Scientist: What does the starting design look like, and how does it sit?
The target is a MOSC domain-containing protein from Pseudomonadota: MSEIGKVVSVHIGTRDDMSKQSHSEVKVDHDGFEGDNHQGHTRTAYEGDKDPEGTVRRNERQWSGVSFEELVEVTQSLGISSPLLAEDLGANLCISGIEQFSALPGGTRLKFSSGAILCIAEFNPPCMDMGEKLSGMYKKADGGAFEARDFVLAAKRRRGVVGVVDVPGTISEGDEVVVERLWVPDF
The starting minibinder has 66 residues: MEKEKLLIASYKREGSDDSLTIVFEIKNQEEAYKAVLEARAIQRELRYESGSAWDLELKAEPKKEN

In silico complex, binder last:
């Protein structure tokens, strides 16, 4: 049985230290979301990556996606006065209606009603740099600040996924998205 | 012990007769998973390098023993 979700919003941005901008629709190409700073066939390994810093490797982080419902959980856990927005997390895609979105395994396809198909590479671990950015943008309900590490703890397994583009196309706000699990031969 | 299997990845370039076959030897379920992921990654590399879409067909077959 396939799971069916909905695109809440889509976002493009050119800088990691700024929030992405919302669009009614975006084009995805073979190497990611058109105009986004993570678009590219290859990427350079960052400090703490799987490969030594500076190594050129396949870009398996062409896009990032988050779950609307998981962001509500993170908002509540942080006790912040306004909802966390996907674009402030630097996400390209916010999807609703898919349970345990951040737990979807690598190889899972997200098939959009427009014909575009994205492939999940892995979960997106929350990091201190994002926590620092968000702590400067959001306040707790009591008016105080949260620390970057509070975000890392709250967003564990709730920060979404990253991946690649399998089939180019257009992704629009309100599109249906079908989750398709990877076929693997049985042992 | 389960028998080893082969994952046969057959690639066909759209709009031409170009084709490629890659065979992965699979000894357990984790290797099967990784091989399927790699086969799909190779499909994306072929698309990038050639500028054309490539069809991918995956089949699993038992490995024959001599």
């Amino acid at each position: 049985m396939s799971e069916i979700g909905k695109v809440v919003s889509v976002h493009i941005g050119t800088r990691d230290d700024m929030s992405k901008q919302s669009h009614s629709e975006v084009k995805v190409d073979h190497d990611g979301f058109e105009g986004d700073n993570h678009q590219g066939h290859t990427r350079t390994a960052y400090e703490g990556d799987k490969d030594p810093e500076g190594t050129v490797r396949r870009n398996e982080r062409q896009w990032s996606g988050v779950s609307f419902e998981e962001l509500v959980e993170v908002t509540q856990s942080l006790g912040i006065s306004s909802p966390l927005l996907a674009e402030d997390l630097g996400a390209n895609l916010c999807i609703s209606g898919i349970e345990q979105f951040s737990a979807l395994p690598g190889g899972t396809r997200l098939k959009f009603s427009s014909g575009a198909i994205l492939c999940i590479a892995e979960f997106n671990p929350p990091c201190m740099d994002m926590g620092e950015k968000l702590s400067g943008m959001y306040k707790k309900a009591d008016g105080g600040a949260f620390e970057a590490r509070d975000f890392v703890l709250a967003a564990k397994r709730r920060r979404g996924v990253v991946g690649v583009v399998d089939v180019p196309g257009t992704i629009s706000e309100g599109d249906e998205v079908v989750v398709e699990r990877l076929w693997v031969p049985d042992f | 012990m389960e028998k080893e299997k082969l994952l046969i990845a057959s690639y066909k370039r759209e709009g031409s007769d170009d084709s490629l076959t890659i065979v992965f030897e699979i000894k357990n379920q984790e290797e099967a998973y990784k091989a399927v992921l790699e086969a799909r990654a190779i499909q994306r590399e072929l698309r990038y390098e050639s500028g054309s879409a490539w069809d991918l067909e995956l089949k699993a077959e038992p490995k024959k023993e001599n």

Colleague: Its helix lies across the target, with Y33, V36 and L37 against target L182. Farther along, binder R40 and R44 form salt bridges with target D166, and E38 and E45 with target R58. The binder's strands help hold the target's tail, W183 to F187. All structures and binding effects here are computed, not measured.

Scientist: What does R40->Q/K59->M do?

Colleague: Computed binding goes down. In the helix, Q40 keeps touching target L182 but loses arginine's salt bridge to D166 and hydrogen bond to the G107 backbone. Strand residue M59 only grazes target W183. The lost polar contacts may outweigh relief from the like charge of target R109.

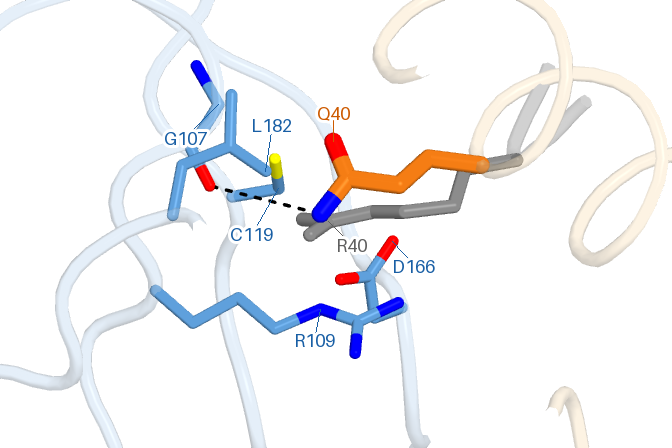
R40->Q near target G107, R109, D166 and L182, with the old side chain gray, the new orange and target residues blue. Throughout, dashed lines are the polar contacts of just the one model drawn; a bond that most other predictions lack is treated as absent in the text.

Scientist: And I26->F/V36->S?

Colleague: This mutant is predicted to improve binding and becomes the incumbent. On the second strand, the larger F26 reaches target P185 as well as F187. In the helix, S36 keeps L182, adds V184 and hydrogen-bonds to the target's W183 backbone, which valine's side chain cannot do. Either edit could be responsible.

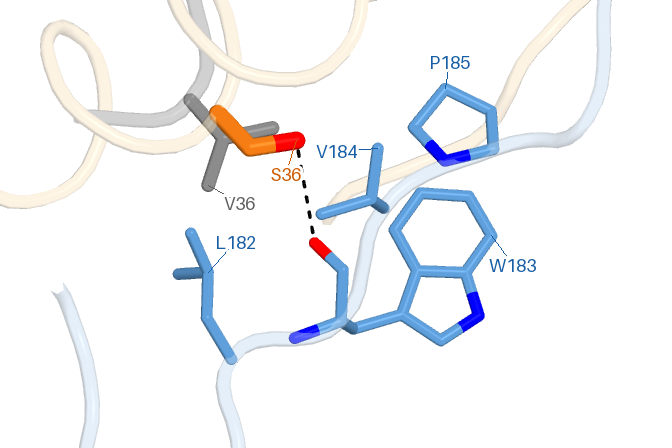
V36->S beside target L182, W183, V184 and P185.

Scientist: What about K5->Y/R44->I?

Colleague: Computed binding falls sharply, and no reliable pose emerges. Strand residue K5 holds target F187 and the D186 backbone in the incumbent, while R44 pairs with D166. Isoleucine cannot make that salt bridge, which may contribute.

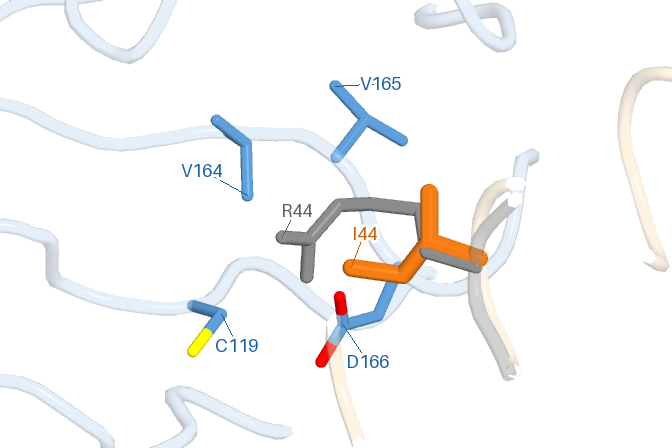
R44->I laid onto the earlier pose, near target V164 and D166.

Scientist: How does Q29->L/E38->W/K59->Q fare?

Colleague: It is predicted to impair binding severely. The binder docks differently, with L29 against target T75, S82 and P83, W38 making no lasting contact and Q59 brushing L85. Losing Q29's hydrogen bonds to the tail backbone and E38's salt bridge to R58 plausibly unseats the helix.

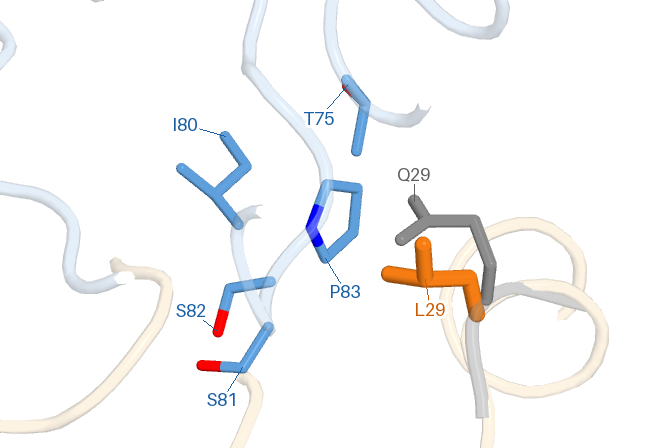
Q29->L near target T75, S82 and P83, with the old binder laid onto the new pose.

Scientist: And K3->Y/N28->P?

Colleague: Computed binding goes far down, and the pose changes. Both loop residues go from grazing target F187 to having no steady contact, which explains little. Proline might distort the turn into the helix.

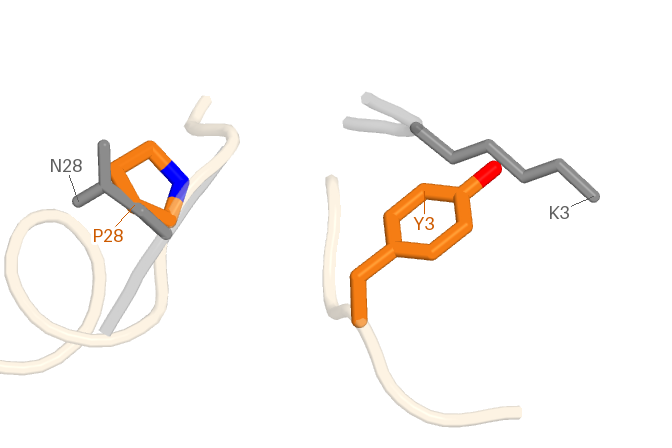
K3->Y/N28->P, with the old binder laid onto the new pose and no target residue close enough to draw.

Scientist: What happens with R47->Y/Y48->R?

Colleague: Computed binding goes up, making this the incumbent. At the helix's end, Y47 keeps arginine's contact with target H30 and adds V167 and P168, nonpolar surfaces suited to a ring. R48 keeps tyrosine's contacts with target H30 and H41 and adds a salt bridge to D31. The swap seems to match each side chain to its surroundings, although binder E45 loses its hydrogen bond to H41.

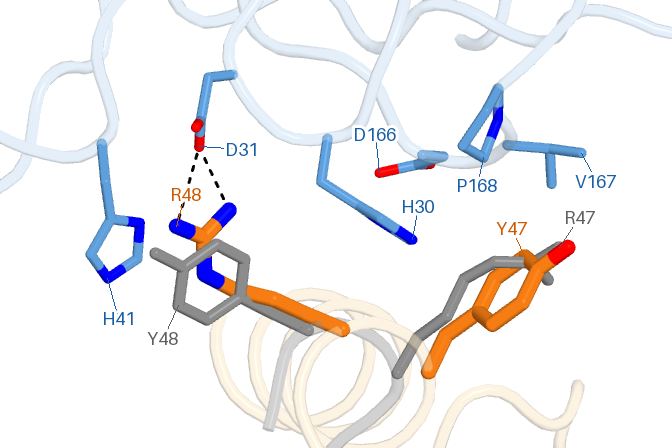
R47->Y/Y48->R among target H30, D31, H41, V167 and P168.

Scientist: What about K3->L/N28->L/R40->E?

Colleague: A large drop in binding is predicted, with no dependable pose. Glutamate would put a negative charge near target D166, arginine's partner. The two loop edits replace only glancing contacts with F187 but could also matter.

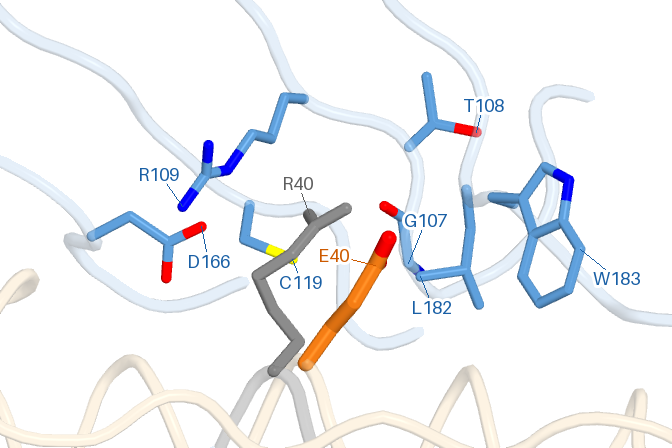
R40->E laid onto the earlier pose, near target R109 and D166.

Scientist: And F26->V/R40->Y/Y47->R?

Colleague: Computed binding goes down steeply. The smaller V26 keeps target F187 but loses P185. Y40 touches R109 and L182 without arginine's bonds to G107 and D166. R47 hydrogen-bonds to the D166 backbone, but gives up H30 and P168 and brings positive charge near R109. These losses probably add up.

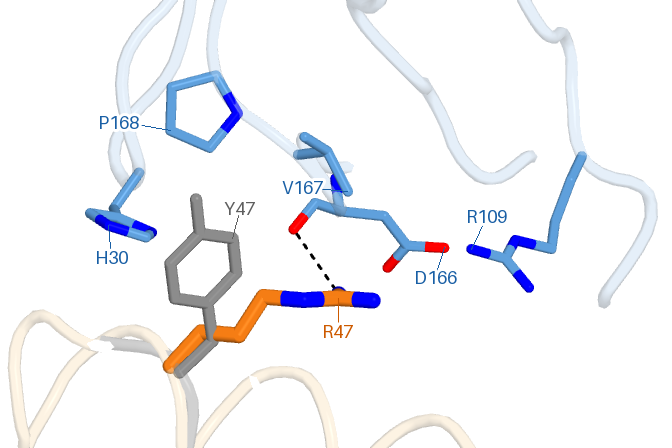
Y47->R among target H30, R109, D166, V167 and P168.

Scientist: How does R40->Q/E57->K do?

Colleague: It is predicted to impair binding greatly, leaving no trustworthy pose. Glutamine cannot keep the salt bridge to target D166. Strand residue E57 has no steady target contact, so contacts cannot explain any effect of reversing its charge.

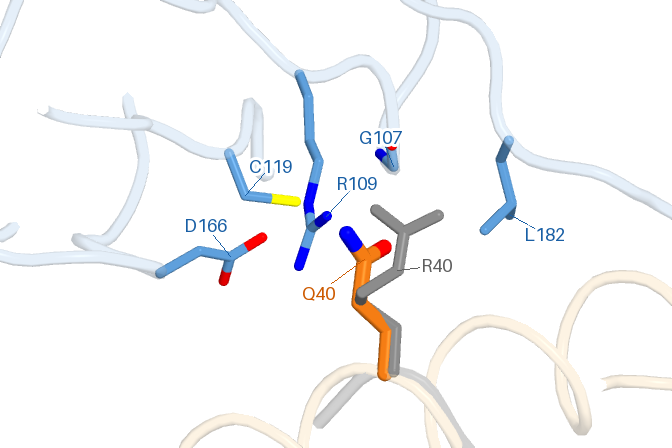
R40->Q laid onto the earlier pose, near target G107, R109 and D166.

Scientist: What of K3->I/R40->E/R48->A?

Colleague: Computed binding plunges, and the pose is uncertain. Beyond the peripheral loop edit, this removes the arginines that pair with target D166 and D31, a likely cost. Alanine also offers little surface to target H30 and H41.

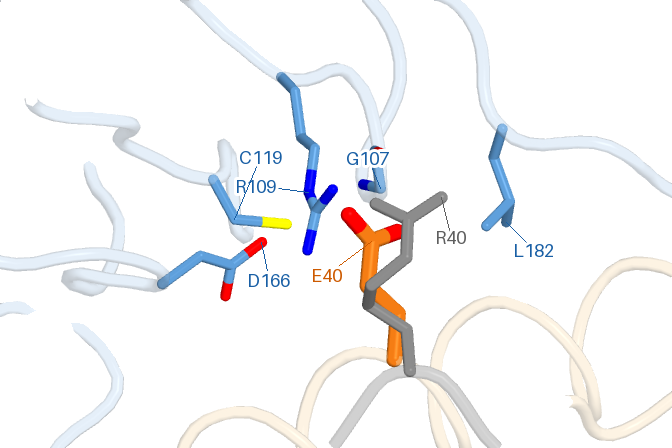
R40->E laid onto the earlier pose, near target R109, D166 and L182.

Scientist: And R40->Q/L58->M?

Colleague: Predicted binding is much weaker, with no convincing pose. Besides removing R40's charge, this replaces the strand leucine resting on target W183 with a more flexible side chain. The two effects cannot be separated.

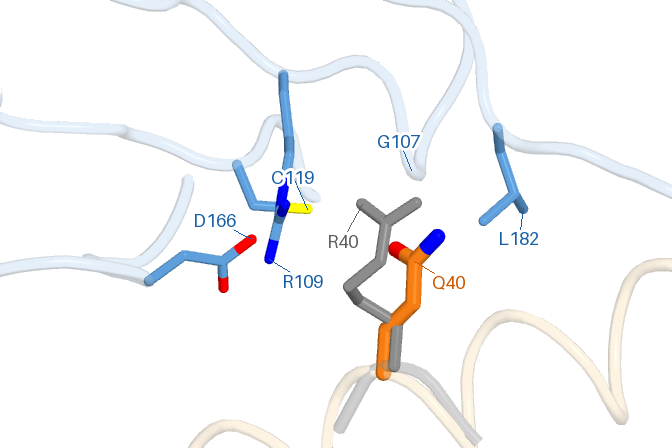
R40->Q laid onto the earlier pose, near target G107, D166 and L182.

Scientist: What does E4->K/A32->V/R48->T do?

Colleague: Computed binding goes down heavily, and the binder relocates. Helix position 32 leaves target P185 for P83, while T48 retains none of arginine's contacts with H30, H41 and D31. Loop position 4 has no steady contact either way. Crowding at 32 or the lost salt bridge could explain the move.

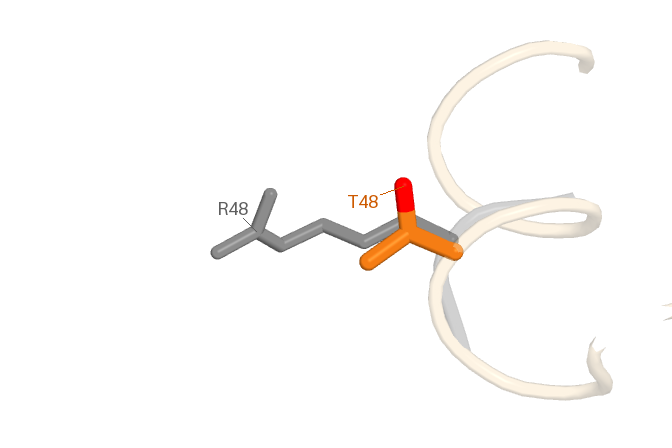
R48->T, with the old binder laid onto the new pose and no target residue close enough to draw.

Scientist: How about E2->A/R40->Q/A60->S?

Colleague: Computed binding goes up, and this becomes the incumbent. In the loop, A2 rests on target F187, where glutamate had no steady contact. Strand residue S60 keeps alanine's contact with P185. Q40 loses the D166 salt bridge but keeps the G107 hydrogen bond and touches L182 and R109 without like-charge repulsion. Binder E45 also pairs with target R58, and R48 bonds to the H30 backbone. Since glutamine at 40 also appears in losing mutants, its value seems to depend on the accompanying edits.

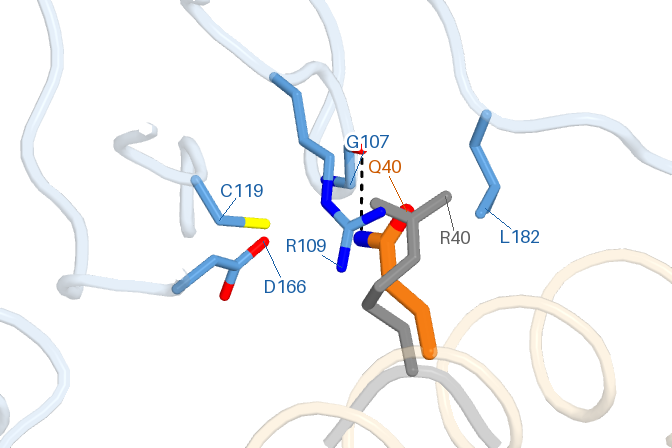
R40->Q beside target G107, R109, D166 and L182.

Scientist: And K27->R/A32->L?

Colleague: This is predicted to impair binding badly, and no reliable pose is found. Loop residue K27 only skims target F187 and the edit keeps its charge. A32 sits against P185, so I suspect leucine is too bulky there.

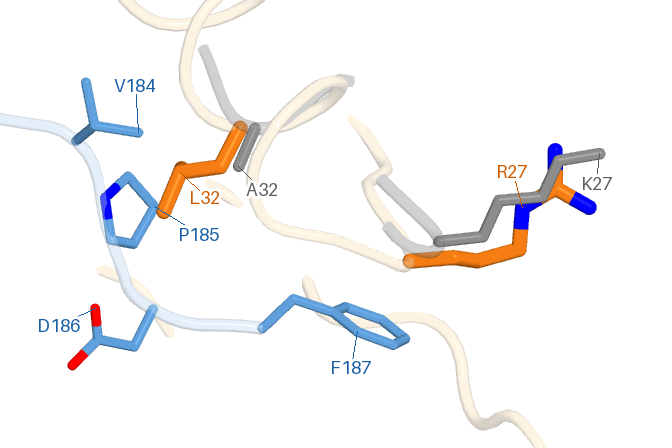
K27->R/A32->L laid onto the earlier pose, near target V184 to F187.

Scientist: What about S36->V/Y47->R?

Colleague: Computed binding goes down. V36 still touches target L182 and V184 but loses the hydrogen bond to W183. R47 trades the ring's packing on H30, V167 and P168 for a bond to the D166 backbone. That supports keeping serine and tyrosine together, without ranking them.

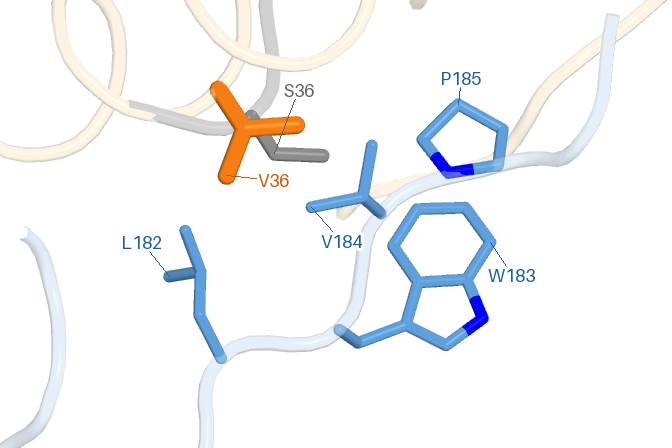
S36->V beside target L182, W183 and V184.

Scientist: And A2->G/F26->Y/A32->Y?

Colleague: A steep loss of binding is predicted, with no credible pose. Glycine removes the methyl touching target F187, while both tyrosines add bulk near P185. Every enlargement of A32 accompanies a large loss, suggesting tight space, though none is tested alone.

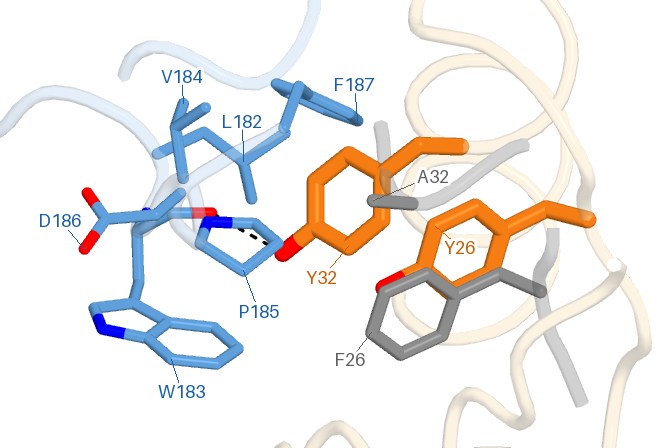
F26->Y/A32->Y near target L182 to F187.

Scientist: Which design comes out best overall?

Colleague: The one carrying I26->F/V36->S, R47->Y/Y48->R and E2->A/R40->Q/A60->S. Its predicted binding is far better than the starting design's, with a confidently modelled interface.
Its sequence is: MAKEKLLIASYKREGSDDSLTIVFEFKNQEEAYKASLEAQAIQRELYRESGSAWDLELKSEPKKEN

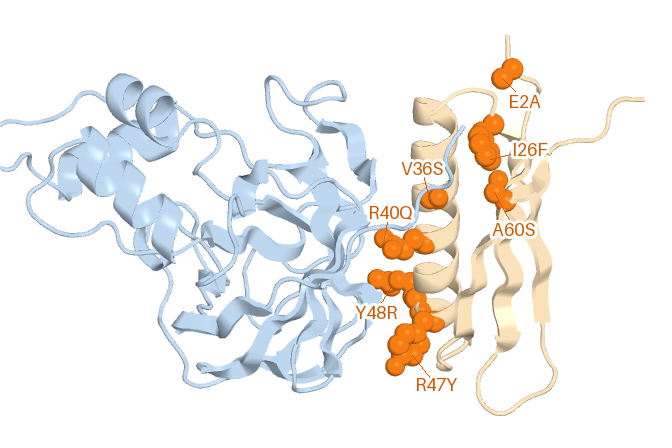
The final complex, with the target pale blue, the binder pale orange and side chains that differ from the start as orange spheres.

Scientist: So what does this target want from a binder?

Colleague: The predictions favor enclosing the target's tail, L182 to F187, with nonpolar packing from binder L7, F26, Y33, L37 and L58, and hydrogen bonds to its backbone from K5, Q29 and S36. Positions 2, 32 and 60 are small in the best design. Farther along the helix, the predictions favor an aromatic at 47 against target H30, V167 and P168, arginines at 44 and 48 for target D166 and D31, and glutamate at 45 for target R58. Position 40 suits a donor to the target's G107 backbone, arginine or, in the right company, glutamine. Avoid bulk at 32, negative charge at 40 and stripping the polar anchors at 29, 44 and 48, bearing in mind that each warning comes from combined edits.